A nanobody against the immunity protein CdiI

The surface covered by this nanobody lay mainly across the beta strands of the bacterial immunity protein CdiI, where small and hydrophobic side chains were bordered by acidic ones. The starting binder reached it chiefly through its CDR2 and CDR3 loops. All structures and binding changes here were computed by a model, not measured.

Target sequence: MNMEEILNPVEIAIDNEDSDDGFFSVGFILNFDVDQVPHNIGLCRDAYENPDSIYVEPDDQIYGFRTRNASFTVNELILTISLHDENKFYWDGSKSVRIKLDPKKKDDAVACLRRIFDLQP

Starting nanobody: QVQLVESGGGSVQAGGSLRLSCAASGKTDSISNMGWFRQAPGKEREGVAALFKLVSFTYYADSVKGRFTVSLDNAKNTVYLQMNSLKPEDTALYYCAARTRKSWPFLDPGRYEYWGQGTQVTVSA

Predicted starting complex, target first:
Amino acid sequence: MNMEEILNPVEIAIDNEDSDDGFFSVGFILNFDVDQVPHNIGLCRDAYENPDSIYVEPDDQIYGFRTRNASFTVNELILTISLHDENKFYWDGSKSVRIKLDPKKKDDAVACLRRIFDLQP
Amino acid sequence: QVQLVESGGGSVQAGGSLRLSCAASGKTDSISNMGWFRQAPGKEREGVAALFKLVSFTYYADSVKGRFTVSLDNAKNTVYLQMNSLKPEDTALYYCAARTRKSWPFLDPGRYEYWGQGTQVTVSA
């Protein structure tokens, strides 16, 4: 039996500055070759303009979507992002992705993800 | 604290090439991302291409993939946009932009802090 694929980022970009613009983002660069699928996954939330949704951009803005119903969990270093609405990842129609976090960035990434997923109706 | 000056715009016939340059000065060590944006008359400013300064990751709008290349010369603090196979719909005022935060999305002009004055690119049929 094959394990579910775990994505291994080459870079994790975290924007969790406590600024007055209320903008939070976490991005995972999976491959510098942009012809690879997937090669990046970005998540962001604008707590002022769109506090009730998360913008998710898998690879390219043409595949981007907003979701009001998603969650994340972290078990050890494995982040799972799950979609609970009609959205799905374009490459295989899956409703989840699993990403291995860098131990040095785990706490910062989780802190930012909590702000991104703290949706306000 | 960061100043950006674009150059290299001009007029070219469809199918031609141009190379834009953007020289950065000031506190350039604080820059995380640089990018190119454009605005045609009567349209909103849109993202064209961006890069992370400290890694080799680049990001392109779908409409320019395969035709445009963004690159950085760290020694000169200069970012370039090589534009090949130009089309009339590429006609616009092109802006260089920079930001200090590593944020998503890469091509959202609202996420960029510093802007140049723009350089005109005109592509005739």
């Amino acid at each position: 039996m094959n394990m579910e694929e775990i994505l291994n980022p080459v870079e994790i970009a975290i924007d969790n500055e406590d600024s007055d613009d209320g903008f939070f983002s976490v991005g995972f660069i999976l491959n510098f070759d942009v012809d690879q699928v997937p090669h990046n996954i970005g998540l962001c939330r604008d707590a002022y303009e769109n506090p009730d949704s998360i913008y998710v951009e898998p690879d390219d803005q043409i595949y981007g979507f907003r979701t009001r119903n998603a969650s994340f969990t972290v078990n050890e270093l494995i982040l799972t992002i799950s979609l609970h609405d009609e959205n799905k990842f374009y490459w295989d129609g899956s409703k989840s992705v699993r990403i291995k976090l860098d131990p040095k960035k785990k706490d910062d990434a989780v802190a930012c993800l909590r702000r991104i997923f703290d949706l306000q109706p | 604290q960061v100043q950006l000056v674009e150059s290299g715009g001009g007029s070219v016939q469809a199918g031609g090439s141009l190379r834009l340059s953007c020289a950065a000065s000031g506190k350039t060590d604080s820059i995380s991302n640089m990018g190119w944006f454009r605005q045609a008359p009567g349209k909103e400013r849109e993202g064209v291409a961006a890069l992370f300064k400290l890694v080799s990751f680049t990001y392109y709008a779908d409409s320019v993939k395969g035709r445009f290349t963004v690159s950085l010369d760290n020694a000169k603090n200069t970012v370039y946009l090589q534009m090949n196979s130009l089309k009339p719909e590429d006609t616009a005022l092109y802006y260089c932009a920079a930001r200090t935060r590593k944020s998503w999305p890469f091509l959202d002009p609202g996420r960029y802090e510093y802007w140049g004055q723009g350089t005109q690119v005109t592509v005739s049929a």

Numbering ran sequentially along each chain, without an antibody scheme. Every swap was in the binder, and each mutant was built from the current lead, initially the starting nanobody.

The first mutant was K102D/W104F/L107Y/D108M, in CDR3. Lys102 had formed a salt bridge with target Glu11, Trp104 had covered target Ala13, Gly27, Asn40 and Gly42, Leu107 had grazed target Gln61, and Asp108 had lacked a steady partner. The mutant was predicted to outperform the start by a wide margin and became the current lead. Phe104 also reached target Ile29, Tyr107 lay against target Asp60 and Gln61, and Met108 met target Phe23, Cys44 and Tyr55. Added nonpolar contact plausibly outweighed the lost salt bridge, though no swap could be credited alone.

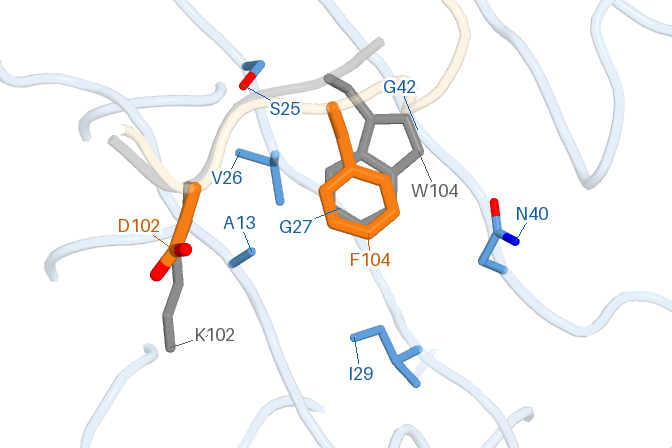
W104F and K102D near target Ala13, Gly27 and Asn40, with old side chains gray, new ones orange and target residues blue. Only one of the repeated predictions is pictured each time, with dashes for its possible hydrogen bonds; the description keeps to bonds found in a majority of the models.

Next came F57M/S103V/Y107L/R111Y. Phe57 had touched target Val10, Ile29 and Phe32, Ser103 had hydrogen-bonded to target Asp15, Tyr107 had met target Asp60 and Gln61, and Arg111 had paired with target Asp21. Predicted binding was greatly diminished. The model could not place this mutant reliably, perhaps because polar anchors and aromatic contacts were removed together.

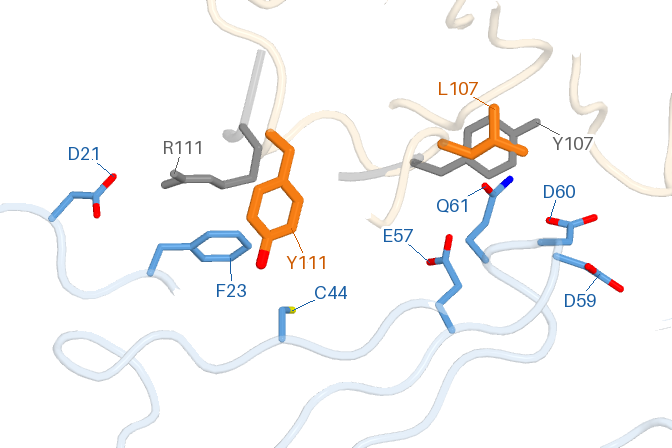
R111Y and Y107L laid onto the earlier pose, near target Asp21, Phe23 and Gln61.

D102W/F104W changed Asp102, which had skimmed target Ala13 and Asp15, and Phe104, which had covered the patch around target Gly27. Grafting it onto the current lead sharply loosened the modelled grip. No dependable pose emerged; crowding by two tryptophans or loss of the acid were possible causes.

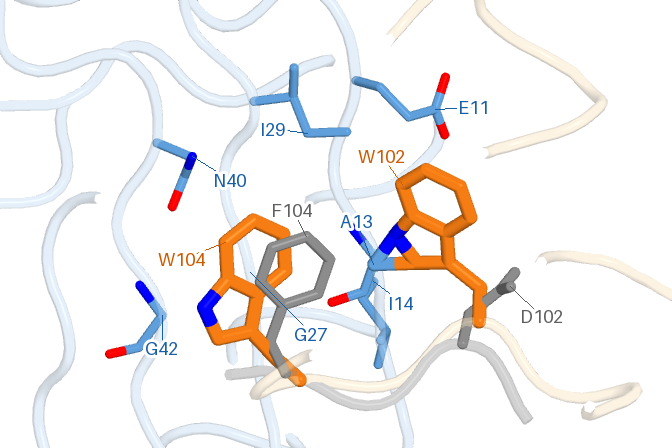
F104W and D102W near target Glu11, Ala13 and Gly27.

D102S/F104L put smaller side chains at the same sites, over target Ala13 and Gly27. The predicted complex was much weaker. Its geometry was again uncertain, and bulk alone evidently could not explain the results at this pair of positions.

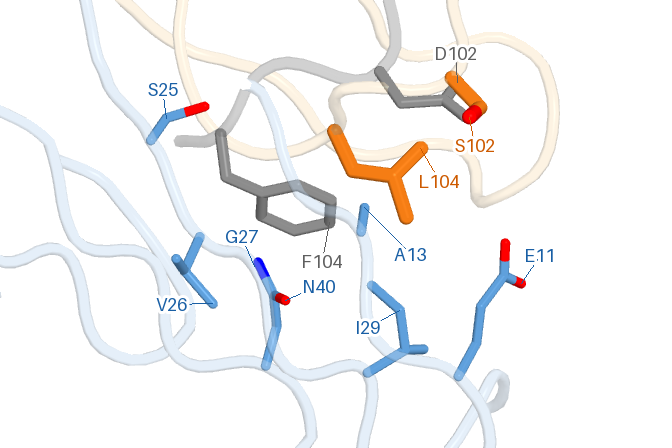
F104L and D102S near target Ala13, Gly27 and Ile29.

D102N/F104W replaced the acid beside target Ala13 with its amide and enlarged the ring over target Gly27. The current lead was expected to remain the better binder. Asn102 made only glancing contact, while Trp104 kept the ring's partners and added target Ile41. Binder Phe52, Phe57 and Pro105 lost contacts, suggesting that the change disturbed neighbouring parts of the interface.

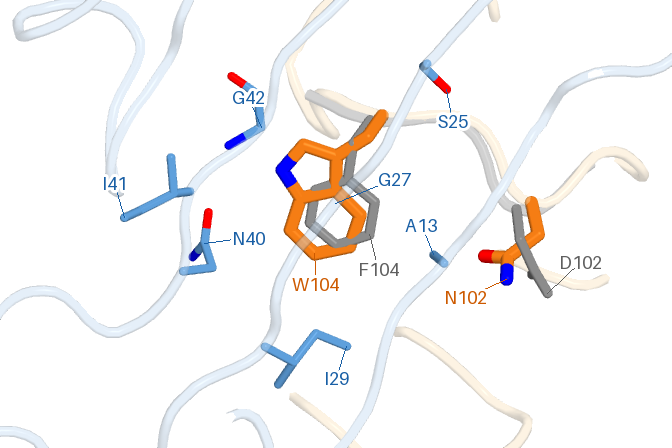
F104W and D102N near target Ala13, Asn40 and Ile41.

F52V/L54S lay in CDR2, where Phe52 had rested on target Ala13 and Ile29 and Leu54 had held no lasting contact. Predicted binding was enhanced, and this mutant became the current lead. Val52 merely brushed target Ile29, and Ser54 target Glu11, but binder Val55 gained target Ile29 and Phe32, and binder Tyr59 hydrogen-bonded to the backbone of target Asn31. Smaller side chains may have let the loop settle differently.

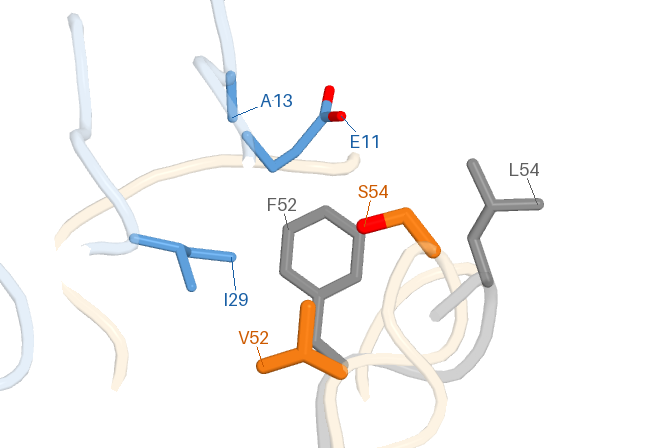
F52V and L54S near target Glu11, Ala13 and Ile29.

R101N/P105Y altered Arg101, salt-bridged to target Asp15 and Glu17, and Pro105, seated against target Cys44, Tyr55 and Glu57. The modelled grip became far looser. No trustworthy pose was found. Asparagine could not supply the positive charge, and tyrosine may have overfilled the proline's space or relaxed the loop's shape.

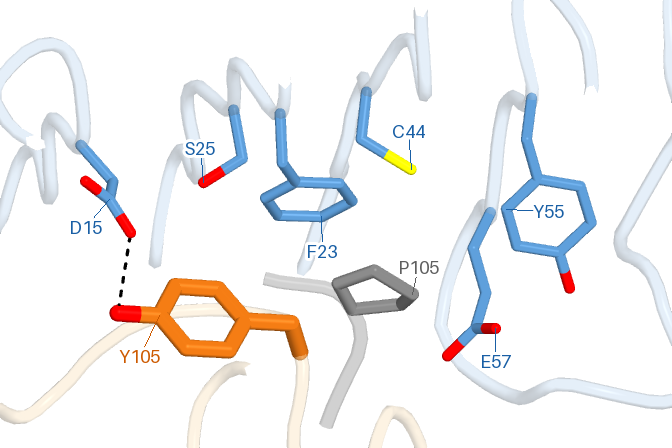
P105Y near target Cys44, Tyr55 and Glu57.

In S32A/F57Y/D102N/F104W, Ser32 had lacked a steady partner, Phe57 had touched target Phe32, Asp102 had sat near target Glu11, and Phe104 had covered target Gly27. The predicted complex was weaker. Tyr57 and Asn102 gained hydrogen bonds to target Asn40 and Glu11, respectively, but the binder shifted, and Trp104 moved toward target Cys44 and Tyr55. The new bonds apparently did not repay the rearrangement.

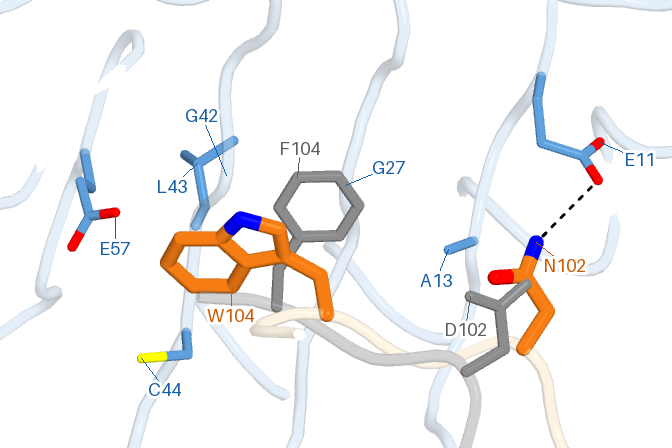
F104W and D102N near target Glu11, Gly27 and Cys44.

Y59I/D102E changed Tyr59, which had contacted target Ile29, Asn31, Phe32 and His39, and lengthened the acid near target Glu11. The mutant was predicted to roughly match the current lead, which was retained. Ile59 kept only target His39, while Glu102 touched target Ala13. Binder Phe57 picked up target Ile29 and His39, possibly compensating for the missing ring.

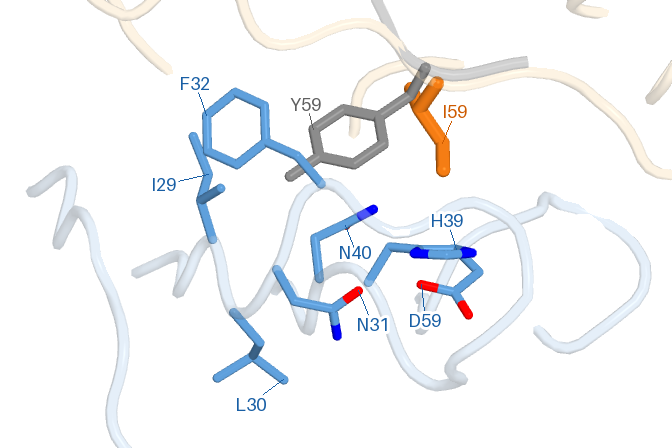
Y59I near target Ile29, Phe32 and His39.

Y59L/F106S removed the same tyrosine from target Phe32 and His39, along with Phe106, which had leaned on target Asn40. Predicted binding fell steeply. The model gave no convincing placement. Since isoleucine had been tolerated at 59, suspicion fell on the small, polar Ser106, although it was not tested alone.

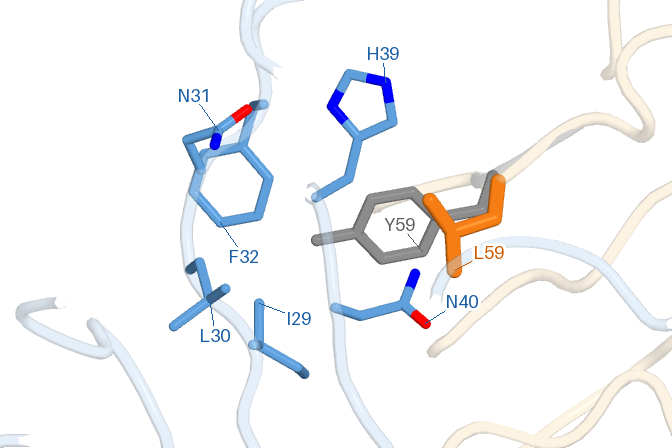
Y59L laid onto the earlier pose, near target Asn31, Phe32 and His39.

N33I/F106L combined a CDR1 swap at Asn33, which had no regular target contact, with another at Phe106, beside target Asn40. The modelled grip improved, and the mutant became the current lead. Ile33 stayed clear of the target and Leu106 only grazed target Asn40 and Glu57, while binder Phe57 gained target Val10, Ile29 and Asn31. The swapped residues' contacts did not explain the gain; an effect on loop shape was possible.

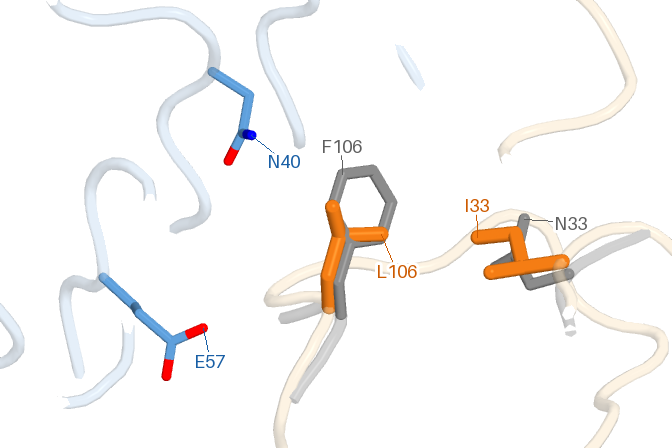
F106L and N33I, with target Asn40 and Glu57.

Y59D/D102E changed Tyr59, by then against target His39 and Asn40, and Asp102, against target Ala13. The predicted complex was about as tight as before, so neither swap was kept. Asp59 hydrogen-bonded to both of the tyrosine's partners, and Glu102 lay near the like-charged target Glu11. Polar bonds seemed able to stand in for the ring.

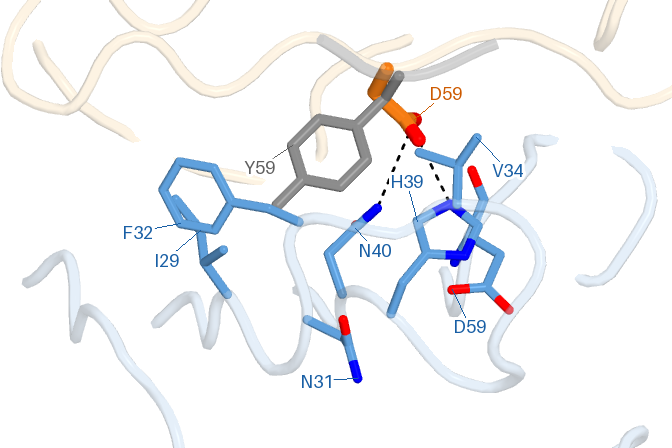
Y59D near target His39 and Asn40.

R101L/Y107F replaced Arg101, salt-bridged to target Asp15, and Tyr107, which had met target Glu57, Asp60 and Gln61. The current lead was predicted to be much the better binder. Phe107 preserved the tyrosine's contacts, whereas Leu101 hardly reached target Asp15. Losing the positive charge beside an acidic patch was the likelier cause.

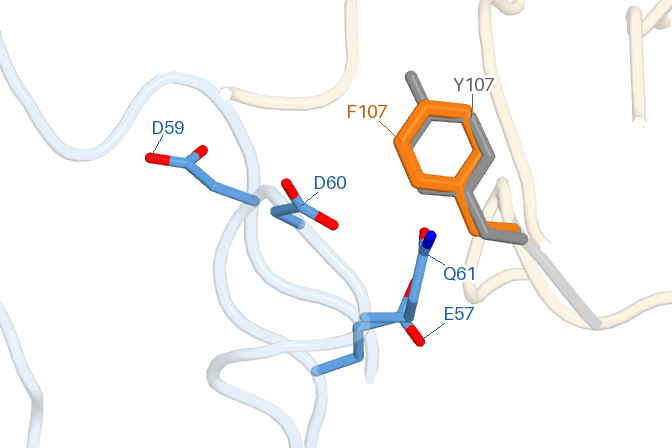
Y107F near target Glu57, Asp60 and Gln61.

S103Y/P105F enlarged Ser103, beside target Asp15, and Pro105, against target Gly42, Cys44, Tyr55 and Glu57. Computed binding was strongly diminished. Phe105 touched more of the target, but Tyr103 lost steady contact, the binder shifted, and CDR2 contacts disappeared. The rings probably did not fit the original seating.

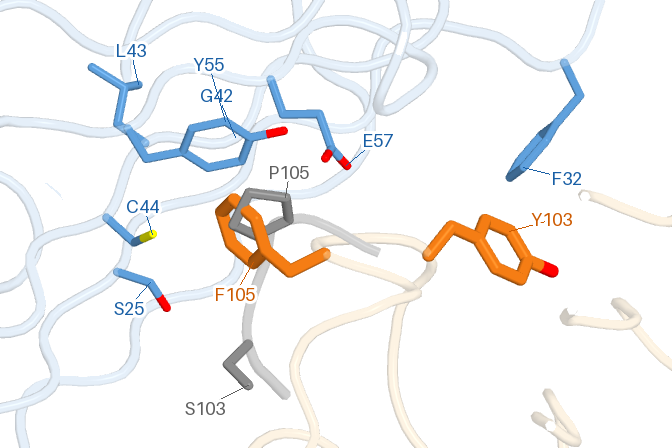
P105F and S103Y near target Cys44, Tyr55 and Glu57.

Y59Q/F104Q replaced the rings lying against target His39 and Asn40 and over target Gly27, respectively. The modelled grip was essentially unchanged, and the current lead stayed. Gln59 hydrogen-bonded to the backbone of target Asp59. Gln104 kept the backbone bond to target Ser25 and added a hydrogen bond to target Asn40, perhaps offsetting lost nonpolar contact.

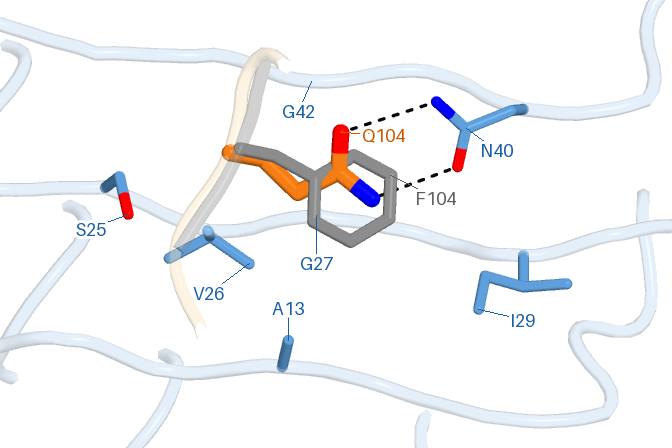
F104Q near target Ser25, Gly27 and Asn40.

The best design overall carried N33I/F52V/L54S/K102D/W104F/F106L/L107Y/D108M. It was predicted to bind far better than the start, with a confidently modelled interface.

Final nanobody: QVQLVESGGGSVQAGGSLRLSCAASGKTDSISIMGWFRQAPGKEREGVAALVKSVSFTYYADSVKGRFTVSLDNAKNTVYLQMNSLKPEDTALYYCAARTRDSFPLYMPGRYEYWGQGTQVTVSA

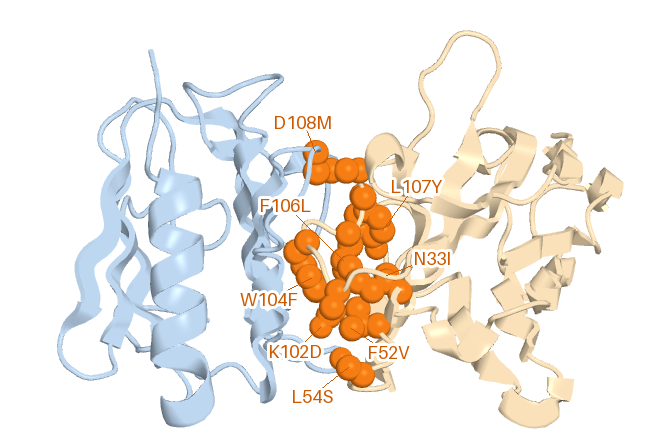
The final complex, with the target pale blue, the binder pale orange and side chains differing from the start as orange spheres.

The predictions favored an interface carried by CDR3, although combined swaps left individual preferences tentative. Binder Arg101 and Arg111 supplied positive charges for target Asp15 and Asp21. Compact Ser103 and Pro105 flanked Phe104, which lay over target Gly27 and Gly42; glutamine also served at 104 in one pairing. Tyr107 offered a ring to target Asp60 and Gln61, and Met108 a flexible nonpolar chain to target Phe23, Cys44 and Tyr55. Aspartate or glutamate suited 102 despite nearby target Glu11, a preference the contacts did not explain and one never separated from changes at 104.

Around this core, the predictions favored smaller residues at binder positions 52 and 54, Phe57 against target Ile29, and Ile33 together with Leu106, while 59 accepted varied chemistry. They argued against removing the arginines, enlarging 103 or 105, putting serine at 106, and pairing a neutral residue at 102 with tryptophan or leucine at 104.